# Editing a nanobody against ribosomal protein bS6

The target was bS6, a protein of the small ribosomal subunit, from a Latescibacteria bacterium. The sequence used may represent only one domain of it.

Target sequence: MQRIYEMVVVLDPQLEDEGREAAIGRIKDLLSARGGEVLSVEHWGVRRLAYEIRKRRQGYYILFFFRADGSTIPEFERNLNMDDAVLRHLIIVSEENPTAQEAA

Starting nanobody (VHH): QVQLQESGGGLVQPGGSLRLSCAASGFTFETAFLRWYRQAPGEEREFVAFIRGGNSYTNYADSVKGRFTISRDNGKNTLYLQMNSLKPEDTAVYFCVAADVFFGFSWGQGTQVTVSS

Backbone model:
Amino acid sequence: MQRIYEMVVVLDPQLEDEGREAAIGRIKDLLSARGGEVLSVEHWGVRRLAYEIRKRRQGYYILFFFRADGSTIPEFERNLNMDDAVLRHLIIVSEENPTAQEAA
Amino acid sequence: QVQLQESGGGLVQPGGSLRLSCAASGFTFETAFLRWYRQAPGEEREFVAFIRGGNSYTNYADSVKGRFTISRDNGKNTLYLQMNSLKPEDTAVYFCVAADVFFGFSWGQGTQVTVSS
Repeated sequence: MQRIYEMVVVLDPQLEDEGREAAIGRIKDLLSARGGEVLSVEHWGVRRLAYEIRKRRQGYYILFFFRADGSTIPEFERNLNMDDAVLRHLIIVSEENPTAQEAA
Repeated sequence: QVQLQESGGGLVQPGGSLRLSCAASGFTFETAFLRWYRQAPGEEREFVAFIRGGNSYTNYADSVKGRFTISRDNGKNTLYLQMNSLKPEDTAVYFCVAADVFFGFSWGQGTQVTVSS
């Protein structure tokens, strides 16, 4: 059963625009390869991290809304964990149903 | 590390209003996913409302839509739930919930709301 998910991705802040777009593209490809779809991408920009990761004190935050089958999420997360551009991610199930709920 | 402390609960008559607050610390409040849940005696916890990090949108459970408003103040690291037109069915312990990219899900201890006729 497909569900709507929200995901925050924290990218390496030293990536330039092309590197960030490449990382976003890889994320879209990973989801679509398993029948999912990115619904929106919102850039939050560079922000200070709660703690240092890979000697970085800042990260580039991006919010994704996407649709996917819940069974595909563990593999998707494993791929994110192996992507050098991705410092951290968090995926939560959206409380919206994919069929009829309006965004505020 | 992460701390969520709800307040503002209490006893109110049907039709009344309450404003719940959730004071947060130990994580990056403005980028967290923030939610309210509630649990009535003998019931499972149920979703009430969420607000996304950033300037995204809000959503509500059907049972509270139009009566409750979720909001946040990033300057005070505080999440709010304005509850209007309260009904006996709204009686529950209300929990503040945050999901942060560094620390995962955290739940507050809850604040009791009692709507008694």

The site was a face of β-strands with adjoining loops. On the target, the strands supplied hydrophobic V8, L63, L90 and I92, aromatic W44 and Y61, and charged E6, E42 and R47. One loop carried L49, A50, Y51 and I53, and another carried the acidic pair E95 and E96.

All structures and binding changes here were computed, and none was confirmed by measurement. Residues are numbered sequentially along each chain, without an antibody numbering scheme. Every edit was in the binder, and each variant was built on and compared with the incumbent, the best design up to that point.

## 1. F50W, G54N, D100S

Together, F50W, G54N and D100S weakened predicted binding. In CDR2, F50 had rested against target E95 and E96, whereas the larger tryptophan only grazed E95 and its surroundings. N54 brushed target E42 instead of W44, and S100 in CDR3 stayed at the edge of target L90. Binder R35 also lost its salt bridge to target E95. Poorer contact with the acidic loop may have been the cost, though no single edit could be blamed.

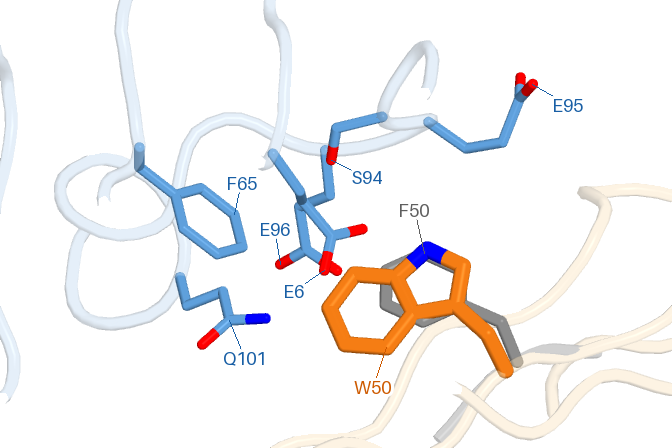
F50W near target E6, F65, E95 and E96, with the old side chain in gray, the new one in orange and target residues in blue. Dashes in these pictures mark polar contacts in a single prediction; the text counts only contacts that most of the models share.

## 2. Y57L, D100E, F103D

Compared with the incumbent, the binder carrying Y57L, D100E and F103D showed a loss of predicted affinity. Y57 in CDR2 had lain against target E96 and hydrogen-bonded to it, and F103 in CDR3 had covered target A50 and Y51. Neither replacement kept a stable contact, while E100 remained marginal to target L90. Removing aromatic rings from both ends of the interface probably explained the loss.

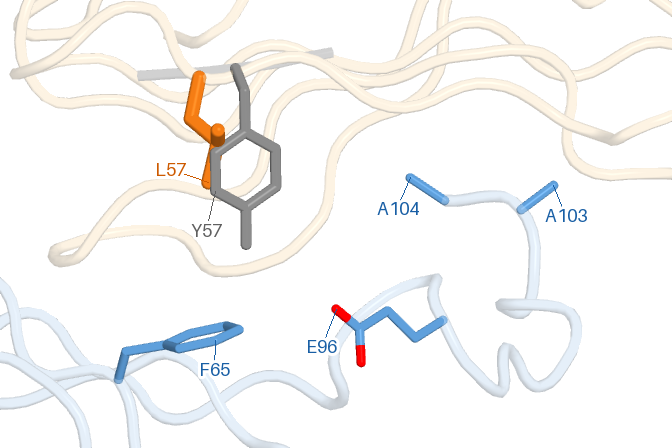
Y57L with target F65 and E96.

## 3. R52W

For R52W, the affinity prediction went down. The CDR2 arginine had stretched across target E6, L63 and F65. Tryptophan settled against target W44 and L63, and the whole binder shifted. Binder R35 traded its bonds to target E95 and the V93 backbone for a salt bridge to E6, and binder F33 left target L90. The rigid ring apparently could not substitute without displacing its neighbours.

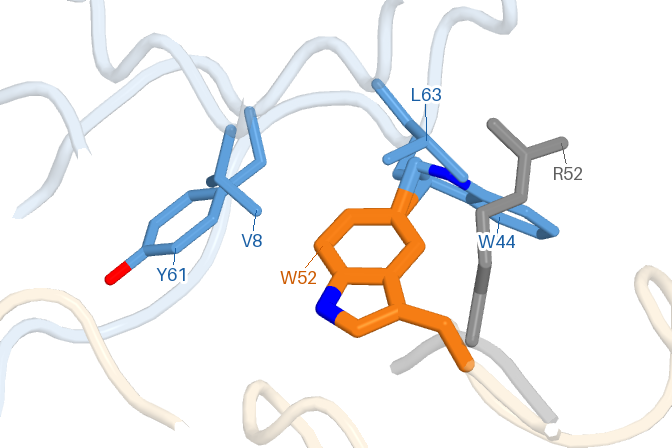
R52W with target V8, W44, Y61 and L63, the old binder superimposed on the new placement.

## 4. F103W

Against the incumbent, F103W was predicted to be about equivalent. Tryptophan met the same target residues, A50 and Y51, as phenylalanine had. This CDR3 position seemed to have room for a larger ring but little to gain from it. The edit was not kept.

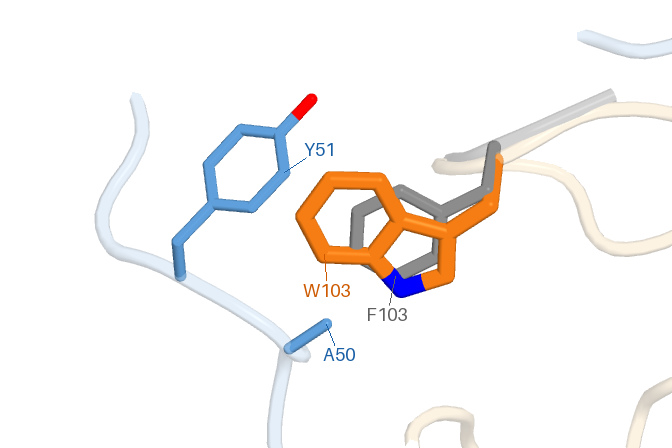
F103W with target A50 and Y51.

## 5. D100V

The D100V variant was predicted to bind more weakly than the incumbent. Aspartate and valine both merely skimmed target L90, so the contacts did not explain the result. A β-branched side chain might have altered the shape of CDR3.

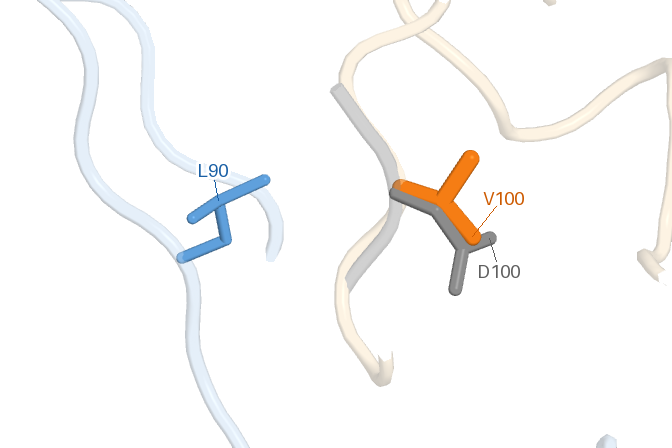
D100V with target L90.

## 6. F33S, F50L, R52G

F33S, F50L and R52G greatly weakened predicted binding, and the binder could no longer be placed reliably. In CDR1, F33 had covered target E6, V8, L63, L90 and I92, with F50 and R52 extending that surface toward target E95 and F65. Shrinking all three probably hollowed out the middle of the interface.

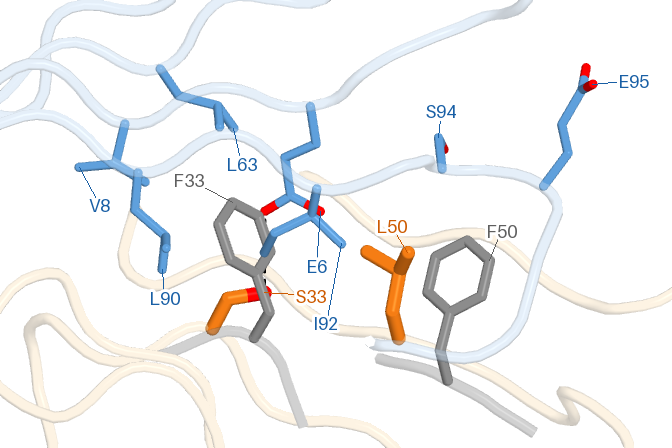
F33S and F50L with target E6, V8, L63, L90, I92 and E95.

## 7. F33Y, R52P, T58S

Relative to the incumbent, the binder with F33Y, R52P and T58S showed a large loss of predicted affinity, with no dependable model of the complex. Tyrosine added a hydroxyl to a ring facing mostly hydrophobic target residues. Proline removed the arginine's reach to target L63 and F65 and constrained the CDR2 backbone. Either could have mattered, while T58 in CDR2 had had no lasting contact to lose.

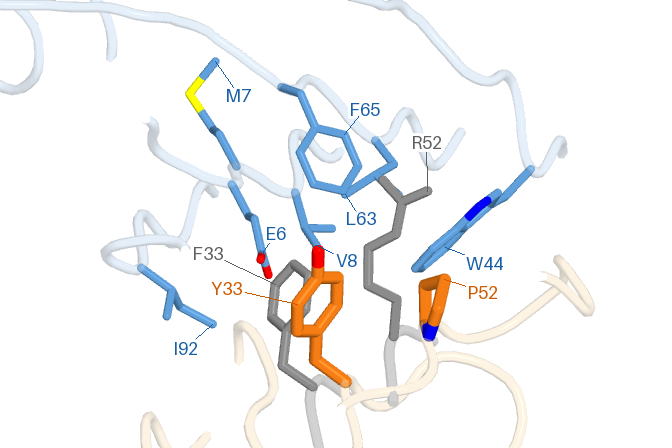
F33Y and R52P with target E6, V8, W44, L63, F65 and I92.

## 8. R52Y, Y57W, F103W

With R52Y, Y57W and F103W, the affinity prediction fell sharply and the binding arrangement became uncertain. F103W had been tolerated alone, which pointed toward the CDR2 edits. These removed a positive charge near an acidic surface and the hydroxyl suited to bonding with target E96.

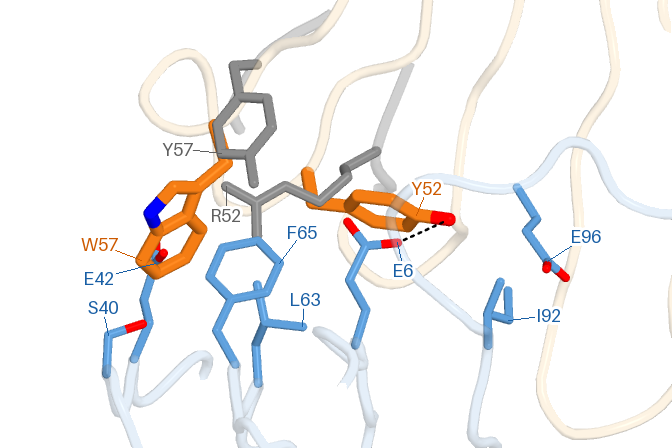
R52Y and Y57W with target E6, E42, L63, F65 and E96.

## 9. G54L, F102M, F103Y

Against the incumbent, the combination of G54L, F102M and F103Y was predicted to be better. G54 in CDR2 had hardly reached target W44, but leucine lay against both W44 and R47. In CDR3, M102 gave up phenylalanine's contact with target R88, kept L49, A50, Y51 and I53, and added a backbone hydrogen bond to Y51. Y103 still covered target A50 and Y51, and binder V101 picked up target Y61.

New hydrophobic contact and a closer fit to the loop were both plausible contributors. This variant became the incumbent.

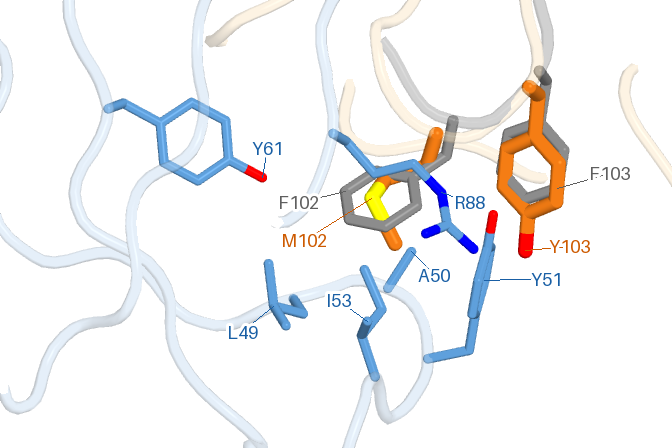
F102M and F103Y with target L49, A50, Y51, I53, Y61 and R88.

## 10. Y57N, M102W, G104Q

The variant with Y57N, M102W and G104Q was predicted to bind far more weakly, and it had no trustworthy placement. Asparagine removed the ring beside target E96, and tryptophan may have been too bulky for the target loop around Y51. G104 had made no consistent contact, but replacing glycine could have restricted CDR3.

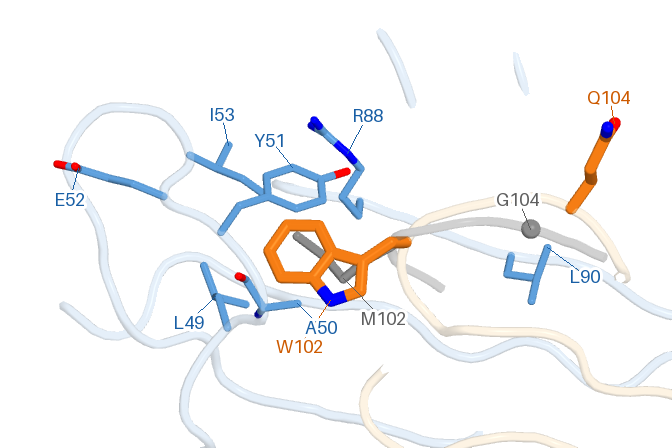
M102W and G104Q, superimposed on the earlier design's placement, with target L49, A50, Y51, I53, R88 and L90.

## 11. F33G, R52K, V101I

F33G, R52K and V101I severely weakened predicted binding and left the complex poorly defined. Glycine removed the central side chain over target V8 and I92, and lysine kept the charge at 52 but changed its shape. V101 had been enclosed by target V8, V10, Y61, R88, H89 and L90, where even isoleucine might have been crowded. These effects could not be separated.

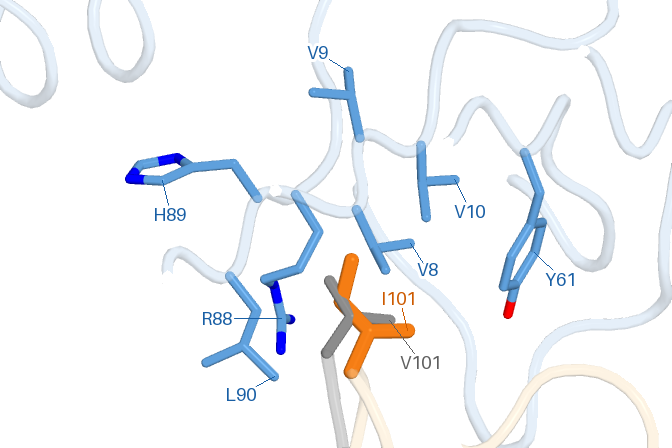
V101I with target V8, V10, Y61, R88, H89 and L90.

## 12. F33W, R52M, N55Q

In comparison to the incumbent, the binder carrying F33W, R52M and N55Q showed little change in predicted affinity. W33 kept most of the hydrophobic contact and hydrogen-bonded to target E6. M52 moved from target L63 and F65 to W44, and Q55 in CDR2 lost the asparagine's hydrogen bond to target E42.

Elsewhere, binder E30 gained a salt bridge to target R47, while binder R35 and Y37 lost their bonds to the target's V93–E95 stretch. Gains and losses seemed to cancel, and the incumbent stayed.

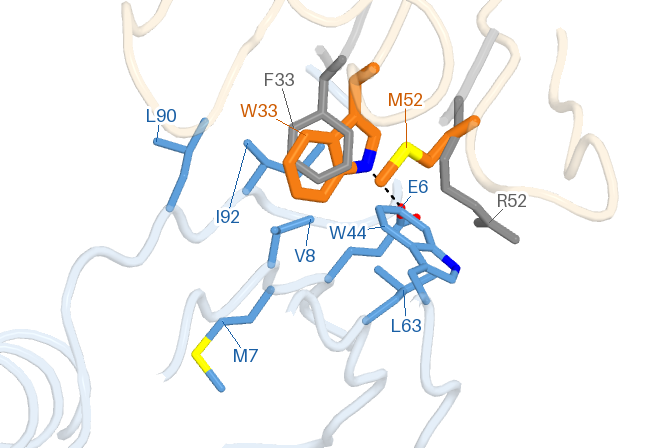
F33W and R52M with target E6, V8, W44, L63, L90 and I92.

## 13. T28I, G53P, A99L

For T28I, G53P and A99L, the affinity prediction went up. Slight contacts became firm ones as I28 in CDR1 met target A50 and P53 in CDR2 met target W44. Proline may also have steadied its loop. L99 in CDR3, like alanine, only brushed target L90 and I92.

Binder R52 gained a salt bridge to target E42, and binder N59 a hydrogen bond to the target E95 backbone. Binder F33 lost target L63, and binder R35 lost its bonds to target V93 and E95, so those were evidently dispensable here. All three edits were carried forward.

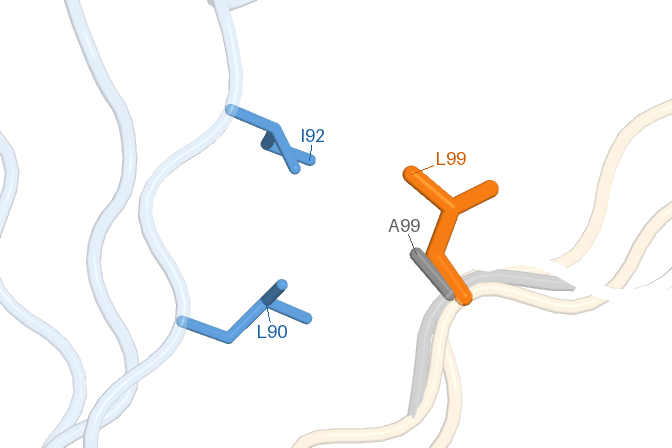
A99L with target L90 and I92.

## 14. T31L, S56G, F105P

Set against the incumbent, T31L, S56G and F105P came out better in the prediction. In CDR1, T31 had touched target W44 and Y61, whereas leucine lay against Y61 and R47, whose long side chain offers nonpolar surface. Positions 56 and 105 had no persistent contact before or after, so any effect was presumably through loop shape.

Binder I28 also reached target R48, and binder R35 recovered its bond to the target V93 backbone, while binder F33 drew away from target E6. This variant became the incumbent.

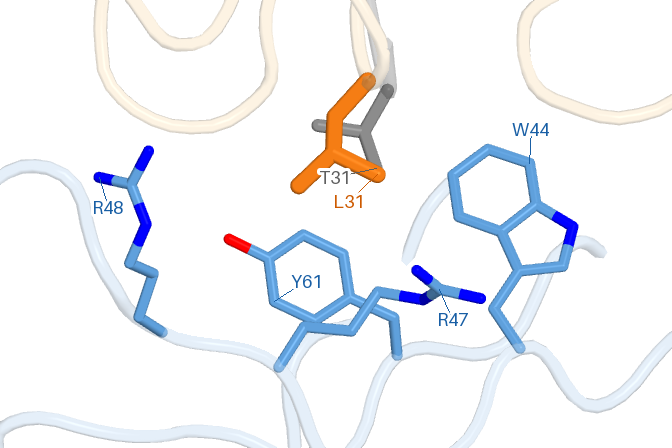
T31L with target W44, R47, R48 and Y61.

## 15. R52Y, P53W, M102Q

The variant with R52Y, P53W and M102Q was predicted to bind much more weakly. Y52 contacted target L63 and F65 but could not replace the arginine's salt bridges to target E42 and E96. W53 still met target W44, yet binder L54 lost target R47 and binder R35 lost the target V93 backbone.

Q102 kept methionine's contacts and added hydrogen bonds to the backbone of target A50 and Y51. Any benefit from these was probably outweighed by the disruption in CDR2.

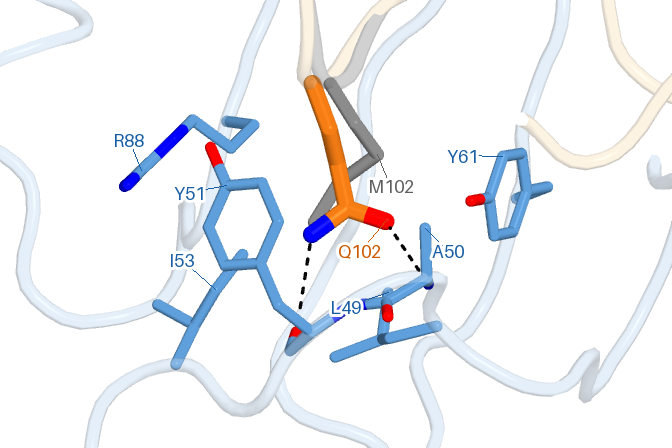
M102Q with target L49, A50, Y51, I53, Y61 and R88.

## 16. M102F

M102F left predicted binding essentially as it was. Phenylalanine kept the loop contacts and the backbone hydrogen bond to target Y51, and it added target Y61 and R88, while binder V101 lost Y61. The bond thus did not require methionine, which suggested that the gain in variant 9 owed more to its other edits. M102 was retained.

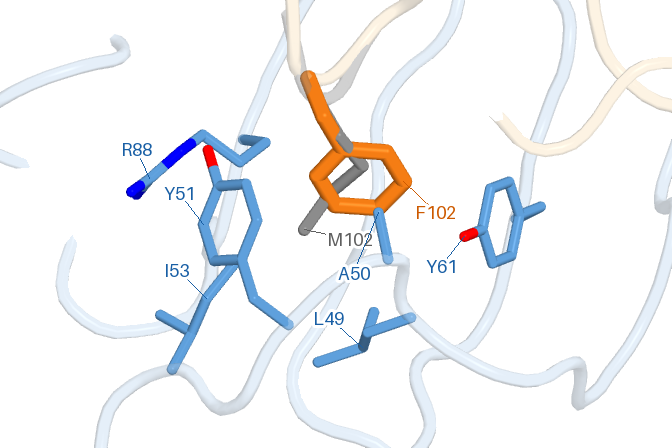
M102F with target L49, A50, Y51, I53, Y61 and R88.

## 17. P53T, Y57F, N59L

Compared with the incumbent, the binder carrying P53T, Y57F and N59L lost predicted affinity. Threonine gave up proline's contact with target W44, while F57 stayed against target E96. L59 lay along target E95 and E96, but its side chain could not make the asparagine's hydrogen bond to the E95 backbone. Binder L54 again lost target R47 and binder R35 lost target V93, as when P53 was last replaced, hinting that proline helped to position CDR2.

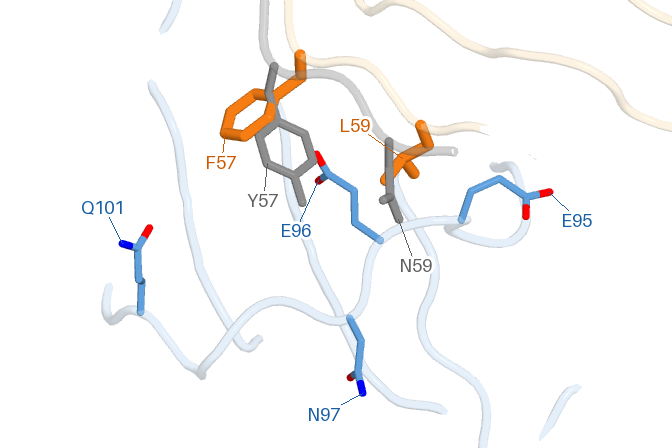
N59L and Y57F with target E95, E96 and N97.

## 18. F33Q

With F33Q, the affinity prediction rose. By this stage the phenylalanine contacted target V8, W44 and I92, having drifted from E6, L63 and L90. Glutamine gave up the remaining hydrophobic contacts and hydrogen-bonded to target E6. Providing that carboxylate with a polar partner was apparently worth more than the ring, at least once other residues supplied hydrophobic contact. The edit was kept.

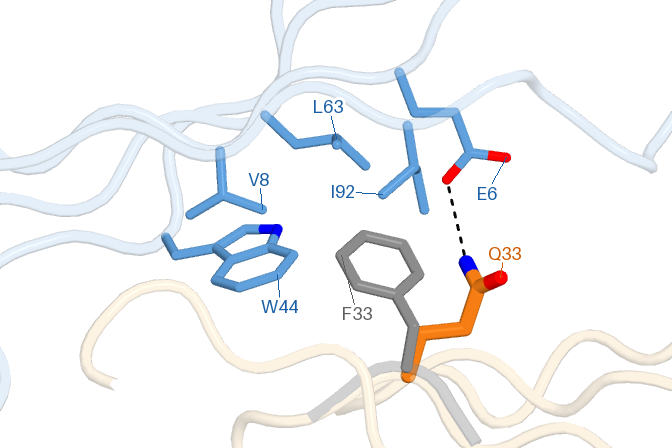
F33Q with target E6, V8, W44, L63 and I92.

## The best design

Variant 18 was the best overall, combining the edits of variants 9, 13, 14 and 18. It was predicted to bind far better than the starting nanobody, and its interface was modelled with confidence.

Final sequence: QVQLQESGGGLVQPGGSLRLSCAASGFIFELAQLRWYRQAPGEEREFVAFIRPLNGYTNYADSVKGRFTISRDNGKNTLYLQMNSLKPEDTAVYFCVALDVMYGPSWGQGTQVTVSS

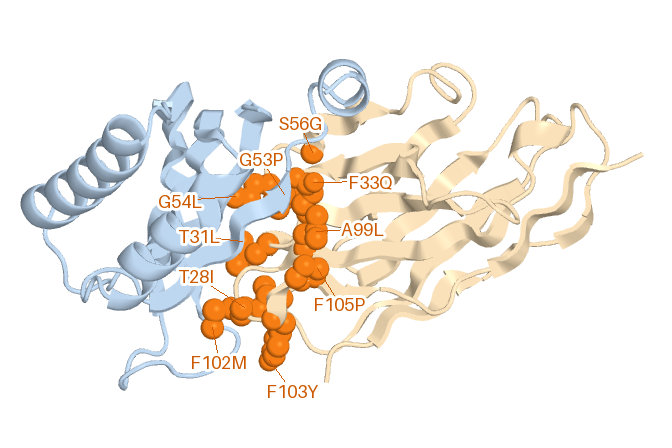
The whole final complex, with the target in pale blue, the binder in pale orange and the side chains that differ from the start as orange spheres.

## What this target wants from a binder

The predictions favored hydrophobic contact on the target's strands and the loop around Y51. Binder V101 sat among target V8, V10, Y61 and L90, with binder L99 against target I92. Methionine or phenylalanine at binder 102 and an aromatic ring at 103 covered the loop. Binder I28, L31, P53 and L54 extended the interface over target A50, Y61, W44 and R47, although each arrived alongside other edits.

At the target's glutamates, the predictions favored polar partners: binder Q33 for E6, binder R52 for E42, and binder N59 for the backbone of E95 and E96. Binder R35 bonded to the target V93 backbone, while the rings of binder F47, F50 and Y57 lay along the acidic loop.

The predictions disfavored tryptophan at binder 52 and valine at 100, each tested alone. Less certainly, because these came in combinations, they disfavored serine or glycine at 33, replacing F50 or P53, removing the ring at 57 or 103, and tryptophan at 102. Extra bulk or extra hydrogen bonds did not reliably improve predicted binding when neighbouring contacts were lost.